# Designing a minibinder for a bacterial peptidyl-prolyl cis-trans isomerase

Target isomerase: MKCIITTEGFGDMVFELYPGLAPVTVKNFVDMVNSGFYNGLAWCRIVKDYVIQAGSPDNDIMTDSEWHIKGEFAENGVPNPIPHKRGALSMARDDAYDTAGTQFFVVHKDAHKLDGRYAAFGQLVSGFEVLDRIADLPTHGPESWNKPLEMPVMTSIRIEMEE

Starting binder: SLQDYKFEDVSKVTDDTLQEMIESGAFPDFSAFAAMEDDEDEENASPEVKERRMKRKVKYVREKLEKIQELAEQQ

The two are predicted to dock like this:
Amino acid sequence: MKCIITTEGFGDMVFELYPGLAPVTVKNFVDMVNSGFYNGLAWCRIVKDYVIQAGSPDNDIMTDSEWHIKGEFAENGVPNPIPHKRGALSMARDDAYDTAGTQFFVVHKDAHKLDGRYAAFGQLVSGFEVLDRIADLPTHGPESWNKPLEMPVMTSIRIEMEE
Amino acid sequence: SLQDYKFEDVSKVTDDTLQEMIESGAFPDFSAFAAMEDDEDEENASPEVKERRMKRKVKYVREKLEKIQELAEQQ
Repeated sequence: MKCIITTEGFGDMVFELYPGLAPVTVKNFVDMVNSGFYNGLAWCRIVKDYVIQAGSPDNDIMTDSEWHIKGEFAENGVPNPIPHKRGALSMARDDAYDTAGTQFFVVHKDAHKLDGRYAAFGQLVSGFEVLDRIADLPTHGPESWNKPLEMPVMTSIRIEMEE
Repeated sequence: SLQDYKFEDVSKVTDDTLQEMIESGAFPDFSAFAAMEDDEDEENASPEVKERRMKRKVKYVREKLEKIQELAEQQ
């Protein structure tokens, strides 16, 4: 199961998804992708050498979703062996373990401090240069939660079944 | 979680009150939040780093509560 994220002016990032390792997370993400929820949303927080983040319906990281899913990670009692290495696809959440909904992030540089604390559910397999170019974009800095000066738009996200 | 807190007017809540709530554990997994990208562990942080981290936590909590209030008022 693959996910392709097309970012306007940057290109495609292709991820392998792991429904067997994070089933609740992958189902929630795939349902949002297939409904068109993410199309036209932007990478709204960019932290070079750490993560890039998207999936907020108004491109504001403070916006919570109307629903939450079970946090599929070890600190919440759910085994998840997917490491937060470069290219990992994972769910953002708030202060509680079961607060993920719509927002997700891609790991720019290895961030294993997140292992067992966030629900990784995929891995970048193509488009590492696209990830790097997005991560290099100028931001308003940490006082504005690293909001990009001009937020790059995800014009489409789609799921491809390999068989 | 932050979603469970309902203030009549968040602008009247002081930063000292928010800091006391954080210090009392009102937000149990706040230090693990991915938005806090500081690389030093909390135990070994200098007093200046600890103060900066607390101010950033207070700022995050305030902005989150303000957003929750804003969305509730649009209903």

All structures and effects on binding here are computed rather than measured, and are best read as plausible estimates.

## Design 1

Problem: The parent, meaning the best design so far, is initially the starting binder. Its K67, in the second helix, forms salt bridges with target D58 and D60 and rests against M62 and T63. What follows from changing K to M at position 67?

Solution: The modelled interaction gets much weaker, and the binder cannot be placed reliably. Methionine keeps a long side chain but lacks the charge that this acidic patch probably needs.

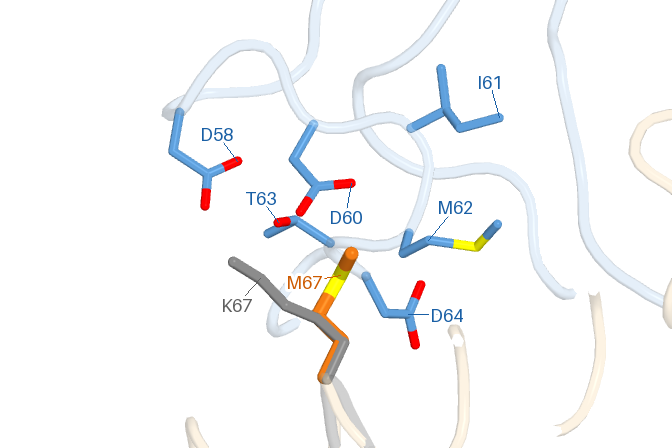
K to M at position 67, overlaid on the parent's pose, with the old side chain gray, the new one orange and target residues, including D58 and D60, blue. The close-ups each come from a single predicted structure, whose polar contacts are dashed; only those that persist from model to model count as bonds in the text.

## Design 2

Problem: Binder loop residue E37 pairs with target R45 and touches V47 and Y50, while the binder's helical K59 contacts target E143 and W145. How do E to V at position 37 and K to H at position 59 fare?

Solution: They come out far behind in the prediction, with no dependable placement. Losing either the salt bridge or lysine's reach could be responsible.

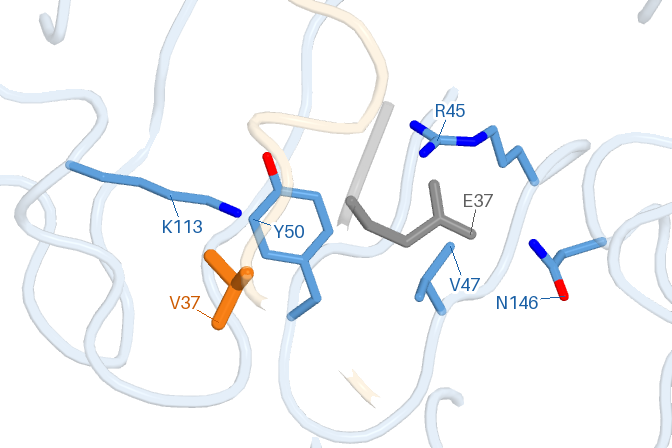
E to V at position 37, overlaid on the parent's pose near target R45, V47 and Y50.

## Design 3

Problem: Binder loop residue A32 hydrogen-bonds to target Y118 through its backbone. What does A to F at position 32 do?

Solution: The prediction is about level, so the parent stays. The backbone bond persists, but the ring finds no new packing, and salt bridges to target R45 and R117 disappear.

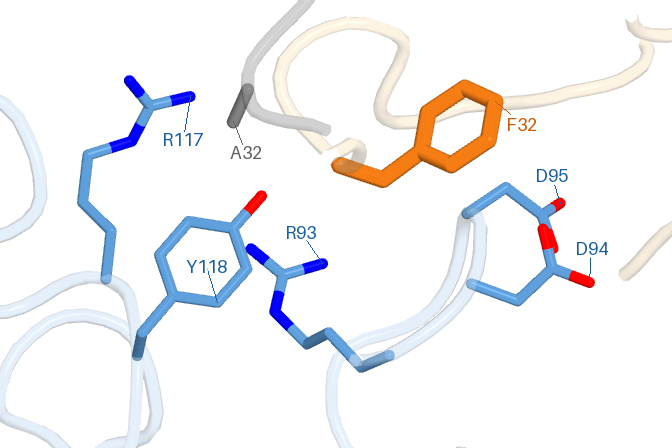
A to F at position 32, near target R117 and Y118.

## Design 4

Problem: The binder's helical K64 pairs with target D94, leans on M62 and hydrogen-bonds to its backbone. What about K to R at position 64?

Solution: The modelled interaction hardly changes, and the parent stays. Arginine, also long and positive, reproduces lysine's contacts.

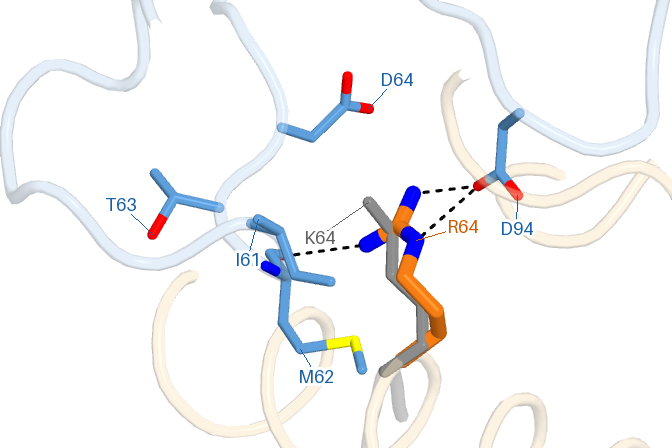
K to R at position 64, near target M62 and D94.

## Design 5

Problem: Binder loop residues D38 and D39 only graze target K113. What happens with D to T at position 38 and D to K at position 39?

Solution: The design falls far behind in the prediction, and its placement becomes uncertain. Such faint contacts do not explain this, though altered loop shape or repulsion from target K113 might.

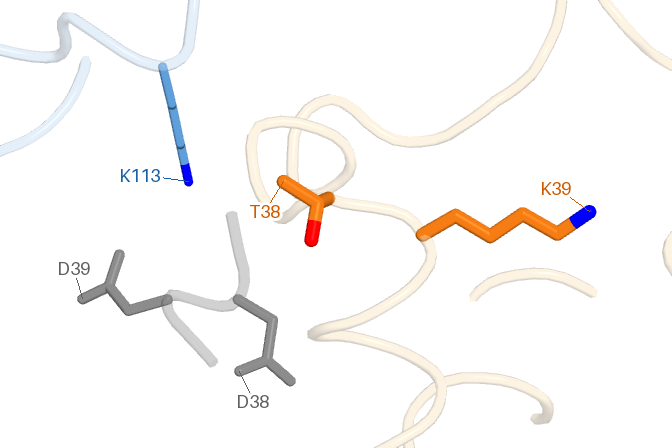
D to T at position 38 and D to K at position 39, overlaid on the parent's pose near target K113.

## Design 6

Problem: Binder loop residue D29 forms salt bridges with target R93 and R117. The binder's helical E63 touches target M62 and hydrogen-bonds to W145. How do D to Q at position 29 and E to V at position 63 fare?

Solution: A much weaker modelled interaction results, with no trustworthy arrangement. Glutamine cannot form salt bridges and valine's side chain cannot accept a hydrogen bond, so either change could contribute.

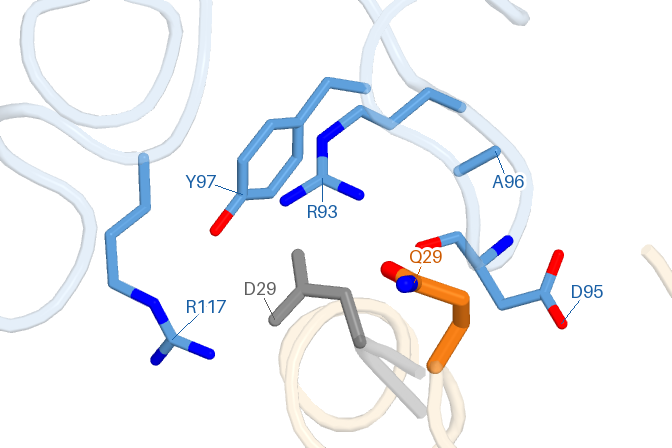
D to Q at position 29, near target R93 and R117.

## Design 7

Problem: Binder E37 pairs with target R45, and binder E63 hydrogen-bonds to target W145. What follows from E to Q at position 37 and E to R at position 63?

Solution: The pair comes out behind in the prediction. Binder Q37 merely brushes target R45, while binder R63 keeps target M62 but loses W145. These and other losses apparently outweigh a new salt bridge from binder K59 to target E143.

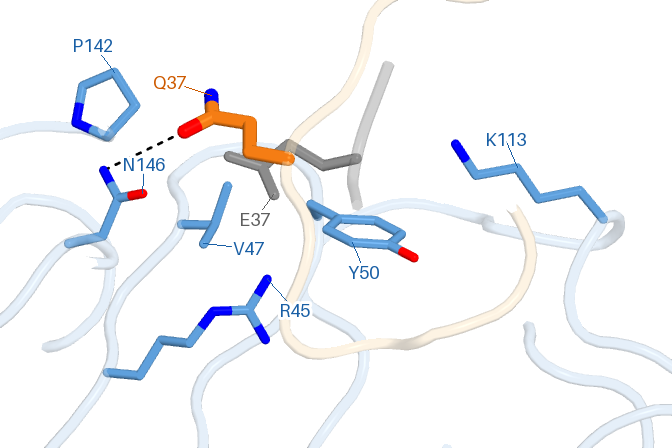
E to Q at position 37, near target R45, P142 and N146.

## Design 8

Problem: Binder K67 bridges target D58 and D60. What does K to V at position 67 do?

Solution: The modelled interaction weakens sharply, leaving no reliable placement. Short and long nonpolar replacements fare alike, which points to the missing charge.

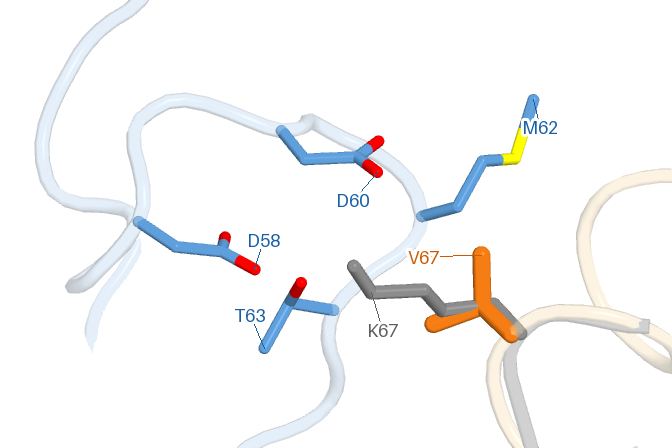
K to V at position 67, overlaid on the parent's pose near target D58 and D60.

## Design 9

Problem: Q3, in the binder's opening loop, hydrogen-bonds to target D64 and touches H68. What about Q to R at position 3?

Solution: The prediction barely moves, and the parent stays. Arginine forms a salt bridge with target D64 and a hydrogen bond with H68, perhaps only repaying the cost of shedding water.

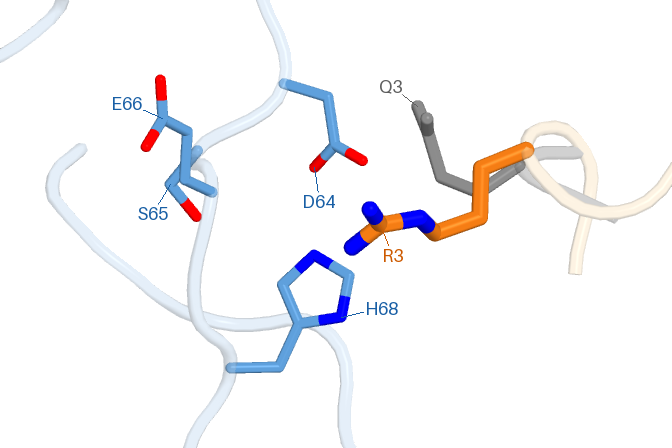
Q to R at position 3, near target D64 and H68.

## Design 10

Problem: Binder A32 offers only a backbone bond to target Y118, and the binder's helical I68 has no consistent contact. How do A to L at position 32 and I to R at position 68 fare?

Solution: The modelled interaction gets stronger, and both changes carry forward. Binder L32 nestles among target V51, A92, F105 and Y118, its backbone bonding to R45, Y50 and Y118. Binder R68 pairs with target D64. Filling the hydrophobic pocket, adding the salt bridge, or both may explain the gain.

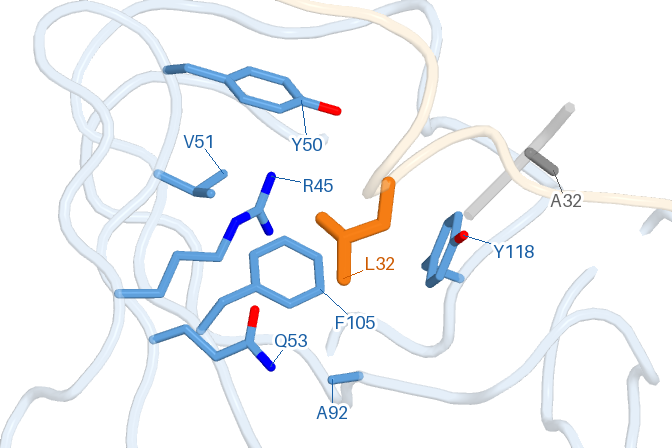
A to L at position 32, with the old binder overlaid on the new pose, near target V51, A92, F105 and Y118.

## Design 11

Problem: Binder loop residue P28 touches target D95, and binder L32 fills the pocket. What happens with P to R at position 28 and L to V at position 32?

Solution: It is roughly a tie in the prediction, so the parent stays. The shorter valine packs only against target Y118, while binder R28 adds a backbone bond to target D95 and contact with Y97. Gains and losses may cancel.

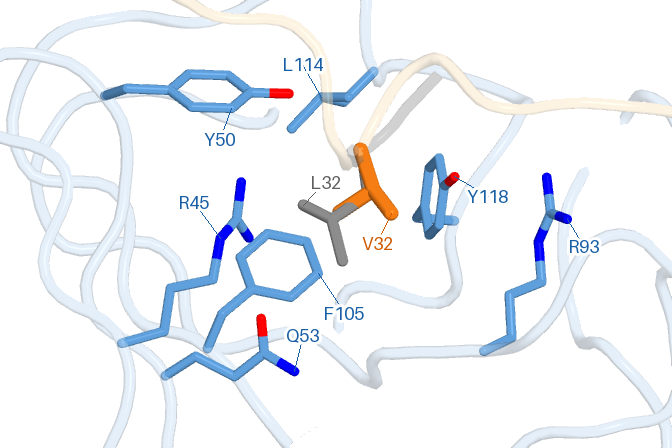
L to V at position 32, near target R45, F105 and Y118.

## Design 12

Problem: The binder's helical R56 and E63 both lie against target W145. The first hydrogen-bonds to target P142's backbone, the second to W145 itself. What about R to Y at position 56 and E to F at position 63?

Solution: This design lands far behind in the prediction, without a dependable arrangement. The rings may be unable to replace those polar contacts, though neither change is isolated.

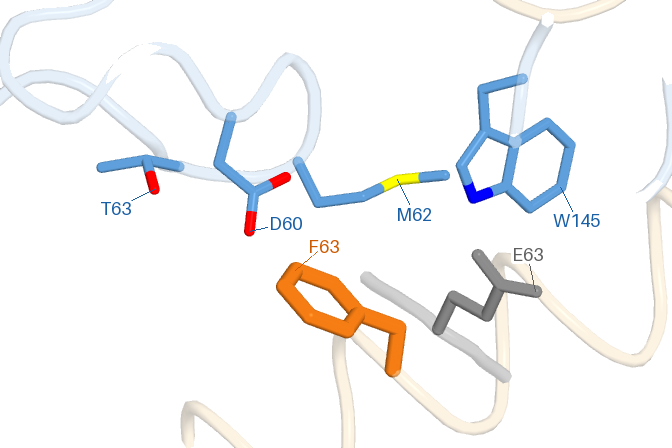
E to F at position 63, near target M62 and W145.

## Design 13

Problem: T17, in the binder's first helix, has no lasting target contact. What does T to E at position 17 do?

Solution: The modelled interaction holds steady, and the parent stays. Binder F33 gains contact with target W145, but the glutamate makes no lasting contact either, presumably lying too far away.

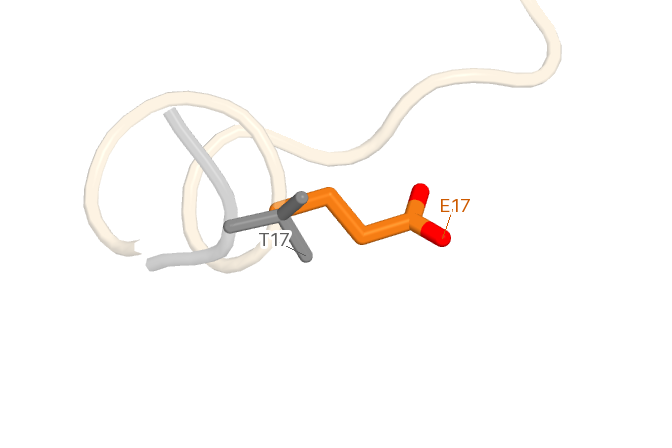
T to E at position 17, with no target residue close enough to show.

## Design 14

Problem: Binder loop residue L2 touches target D94 and D95, while binder E63 bonds to target W145. How do L to H at position 2 and E to F at position 63 fare?

Solution: The modelled interaction gets far weaker, and placement is uncertain. Phenylalanine, shared with design 12 and unable to keep that hydrogen bond, is the suspect, but is not tested alone.

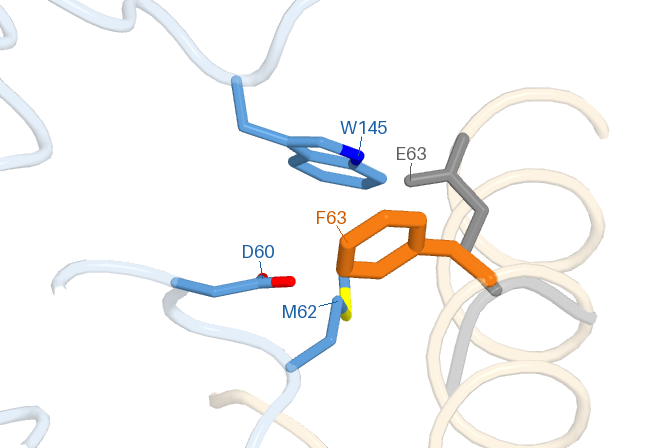
E to F at position 63, overlaid on the parent's pose near target M62 and W145.

## Design 15

Problem: Binder Q3 now hydrogen-bonds to target H68, and binder K64 contacts target M62, D64 and D94. What follows from Q to L at position 3 and K to N at position 64?

Solution: Little changes in the prediction, and the parent stays. Leucine rests against target H68 and T99, and asparagine hydrogen-bonds to target D94. Binder R68 picks up a salt bridge to that aspartate, possibly standing in for lysine.

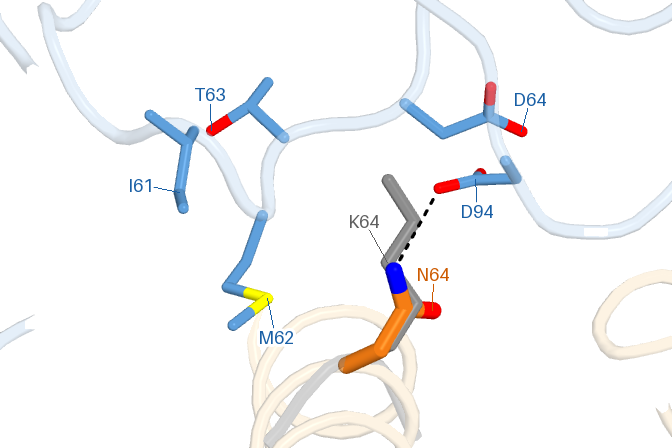
K to N at position 64, near target M62, D64 and D94.

## Design 16

Problem: Binder D29 pairs with target R93 and R117 but sits near the target's negative E75. What about D to Y at position 29?

Solution: The two designs come out about even in the prediction, so the parent stays. Tyrosine lies against target D95, A96 and Y97. This packing and reduced repulsion may offset the lost salt bridges.

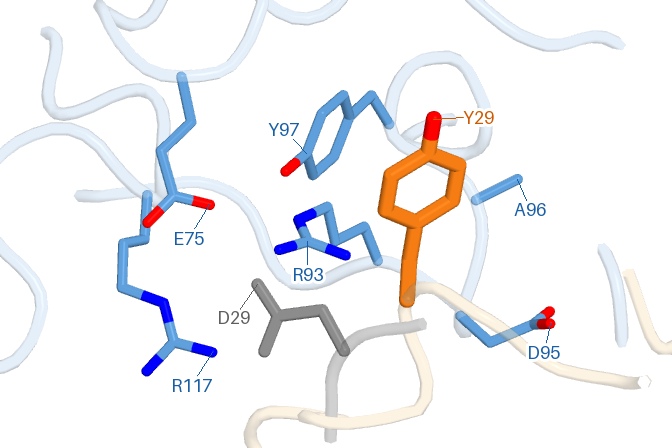
D to Y at position 29, near target E75, R93, Y97 and R117.

## Design 17

Problem: Binder loop residue A34 now lacks a consistent contact, while binder E63 touches target M62 and W145. How do A to D at position 34 and E to D at position 63 fare?

Solution: They come out ahead in the prediction, and both carry forward. Binder D34 finds no steady partner, while binder D63 keeps the contact with target M62 and the hydrogen bond to W145. Binder F33 and R68 gain packing against target W145 and D64, respectively. The shorter acid may let the interface settle, but credit cannot be divided.

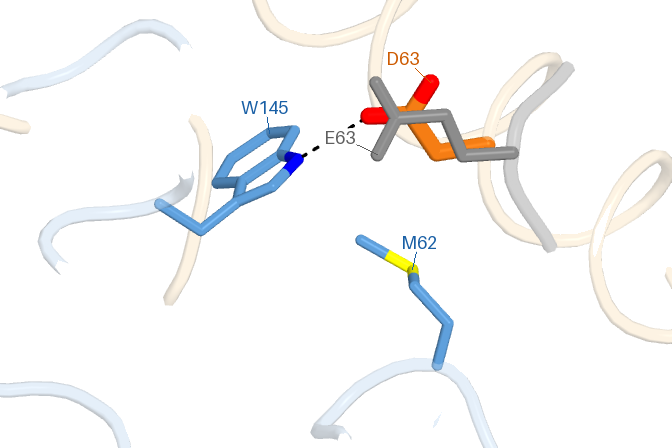
E to D at position 63, near target M62 and W145.

## Design 18

Problem: Binder K64 pairs with target D64 and D94, and binder K67 with target D58 and D60. What happens with K to E at both positions 64 and 67?

Solution: The modelled interaction becomes much weaker, with no reliable placement. The target's aspartates probably repel the new acids.

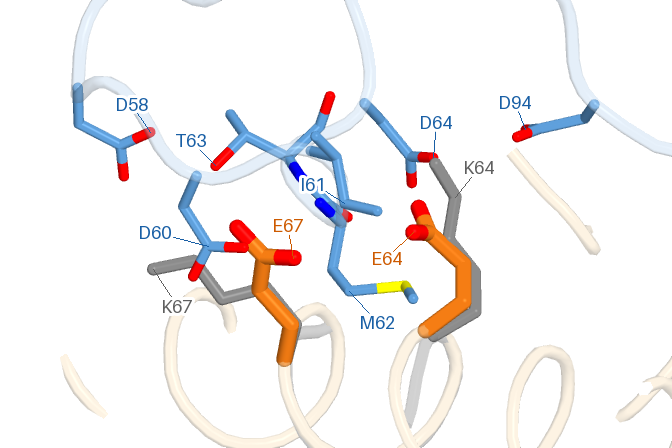
K to E at positions 64 and 67, overlaid on the parent's pose near target D58, D60, D64 and D94.

## Design 19

Problem: Binder loop residue F7 has no consistent target contact. What does F to P at position 7 do?

Solution: The modelled interaction gets stronger, and the change is kept. Contacts do not explain this, since proline gains none. It may stiffen the loop in a useful shape.

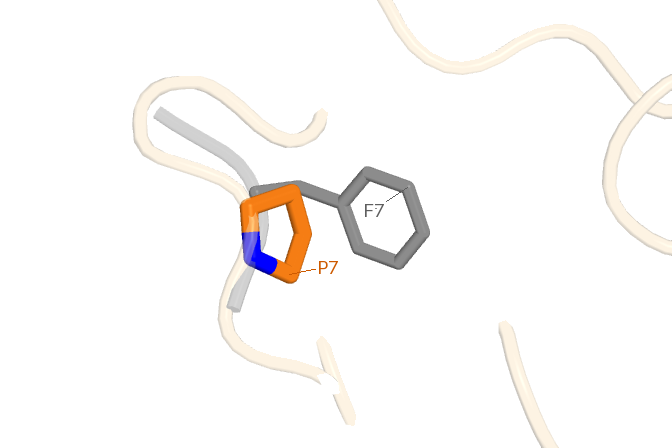
F to P at position 7, with no target residue close enough to show.

## What the predictions favor

Design 19 is the best overall, far ahead of the start in the prediction and with a confidently modelled interface. It carries P7, L32, D34, D63 and R68.

Final binder: SLQDYKPEDVSKVTDDTLQEMIESGAFPDFSLFDAMEDDEDEENASPEVKERRMKRKVKYVRDKLEKRQELAEQQ

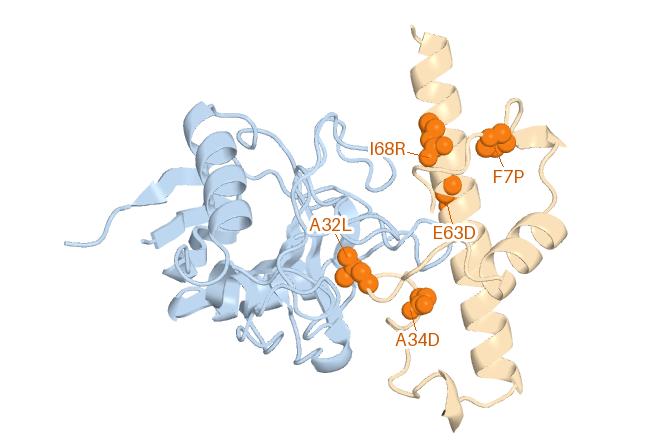
The final complex, with the target pale blue, the binder pale orange and side chains that differ from the start as orange spheres.

On the binder's second helix, the predictions favor positive charge facing the target's aspartates, most clearly lysine at position 67. Position 64 accepts lysine or arginine, and asparagine in a design that also has L3 and R68. Position 63 appears to want an acid that hydrogen-bonds to target W145.

In the binder's loops, the predictions favor proline at position 7 and leucine at position 32, which reaches the hydrophobic pocket. Leucine's gain is shared with R68, as D34's is with D63. Positions 3 and 29 tolerate quite different side chains.

The predictions argue against nonpolar residues at binder position 67 and against acids at 64 and 67 together. Less certainly, because the evidence comes from paired changes, they also disfavor removing the acids at positions 37 to 39 or 63.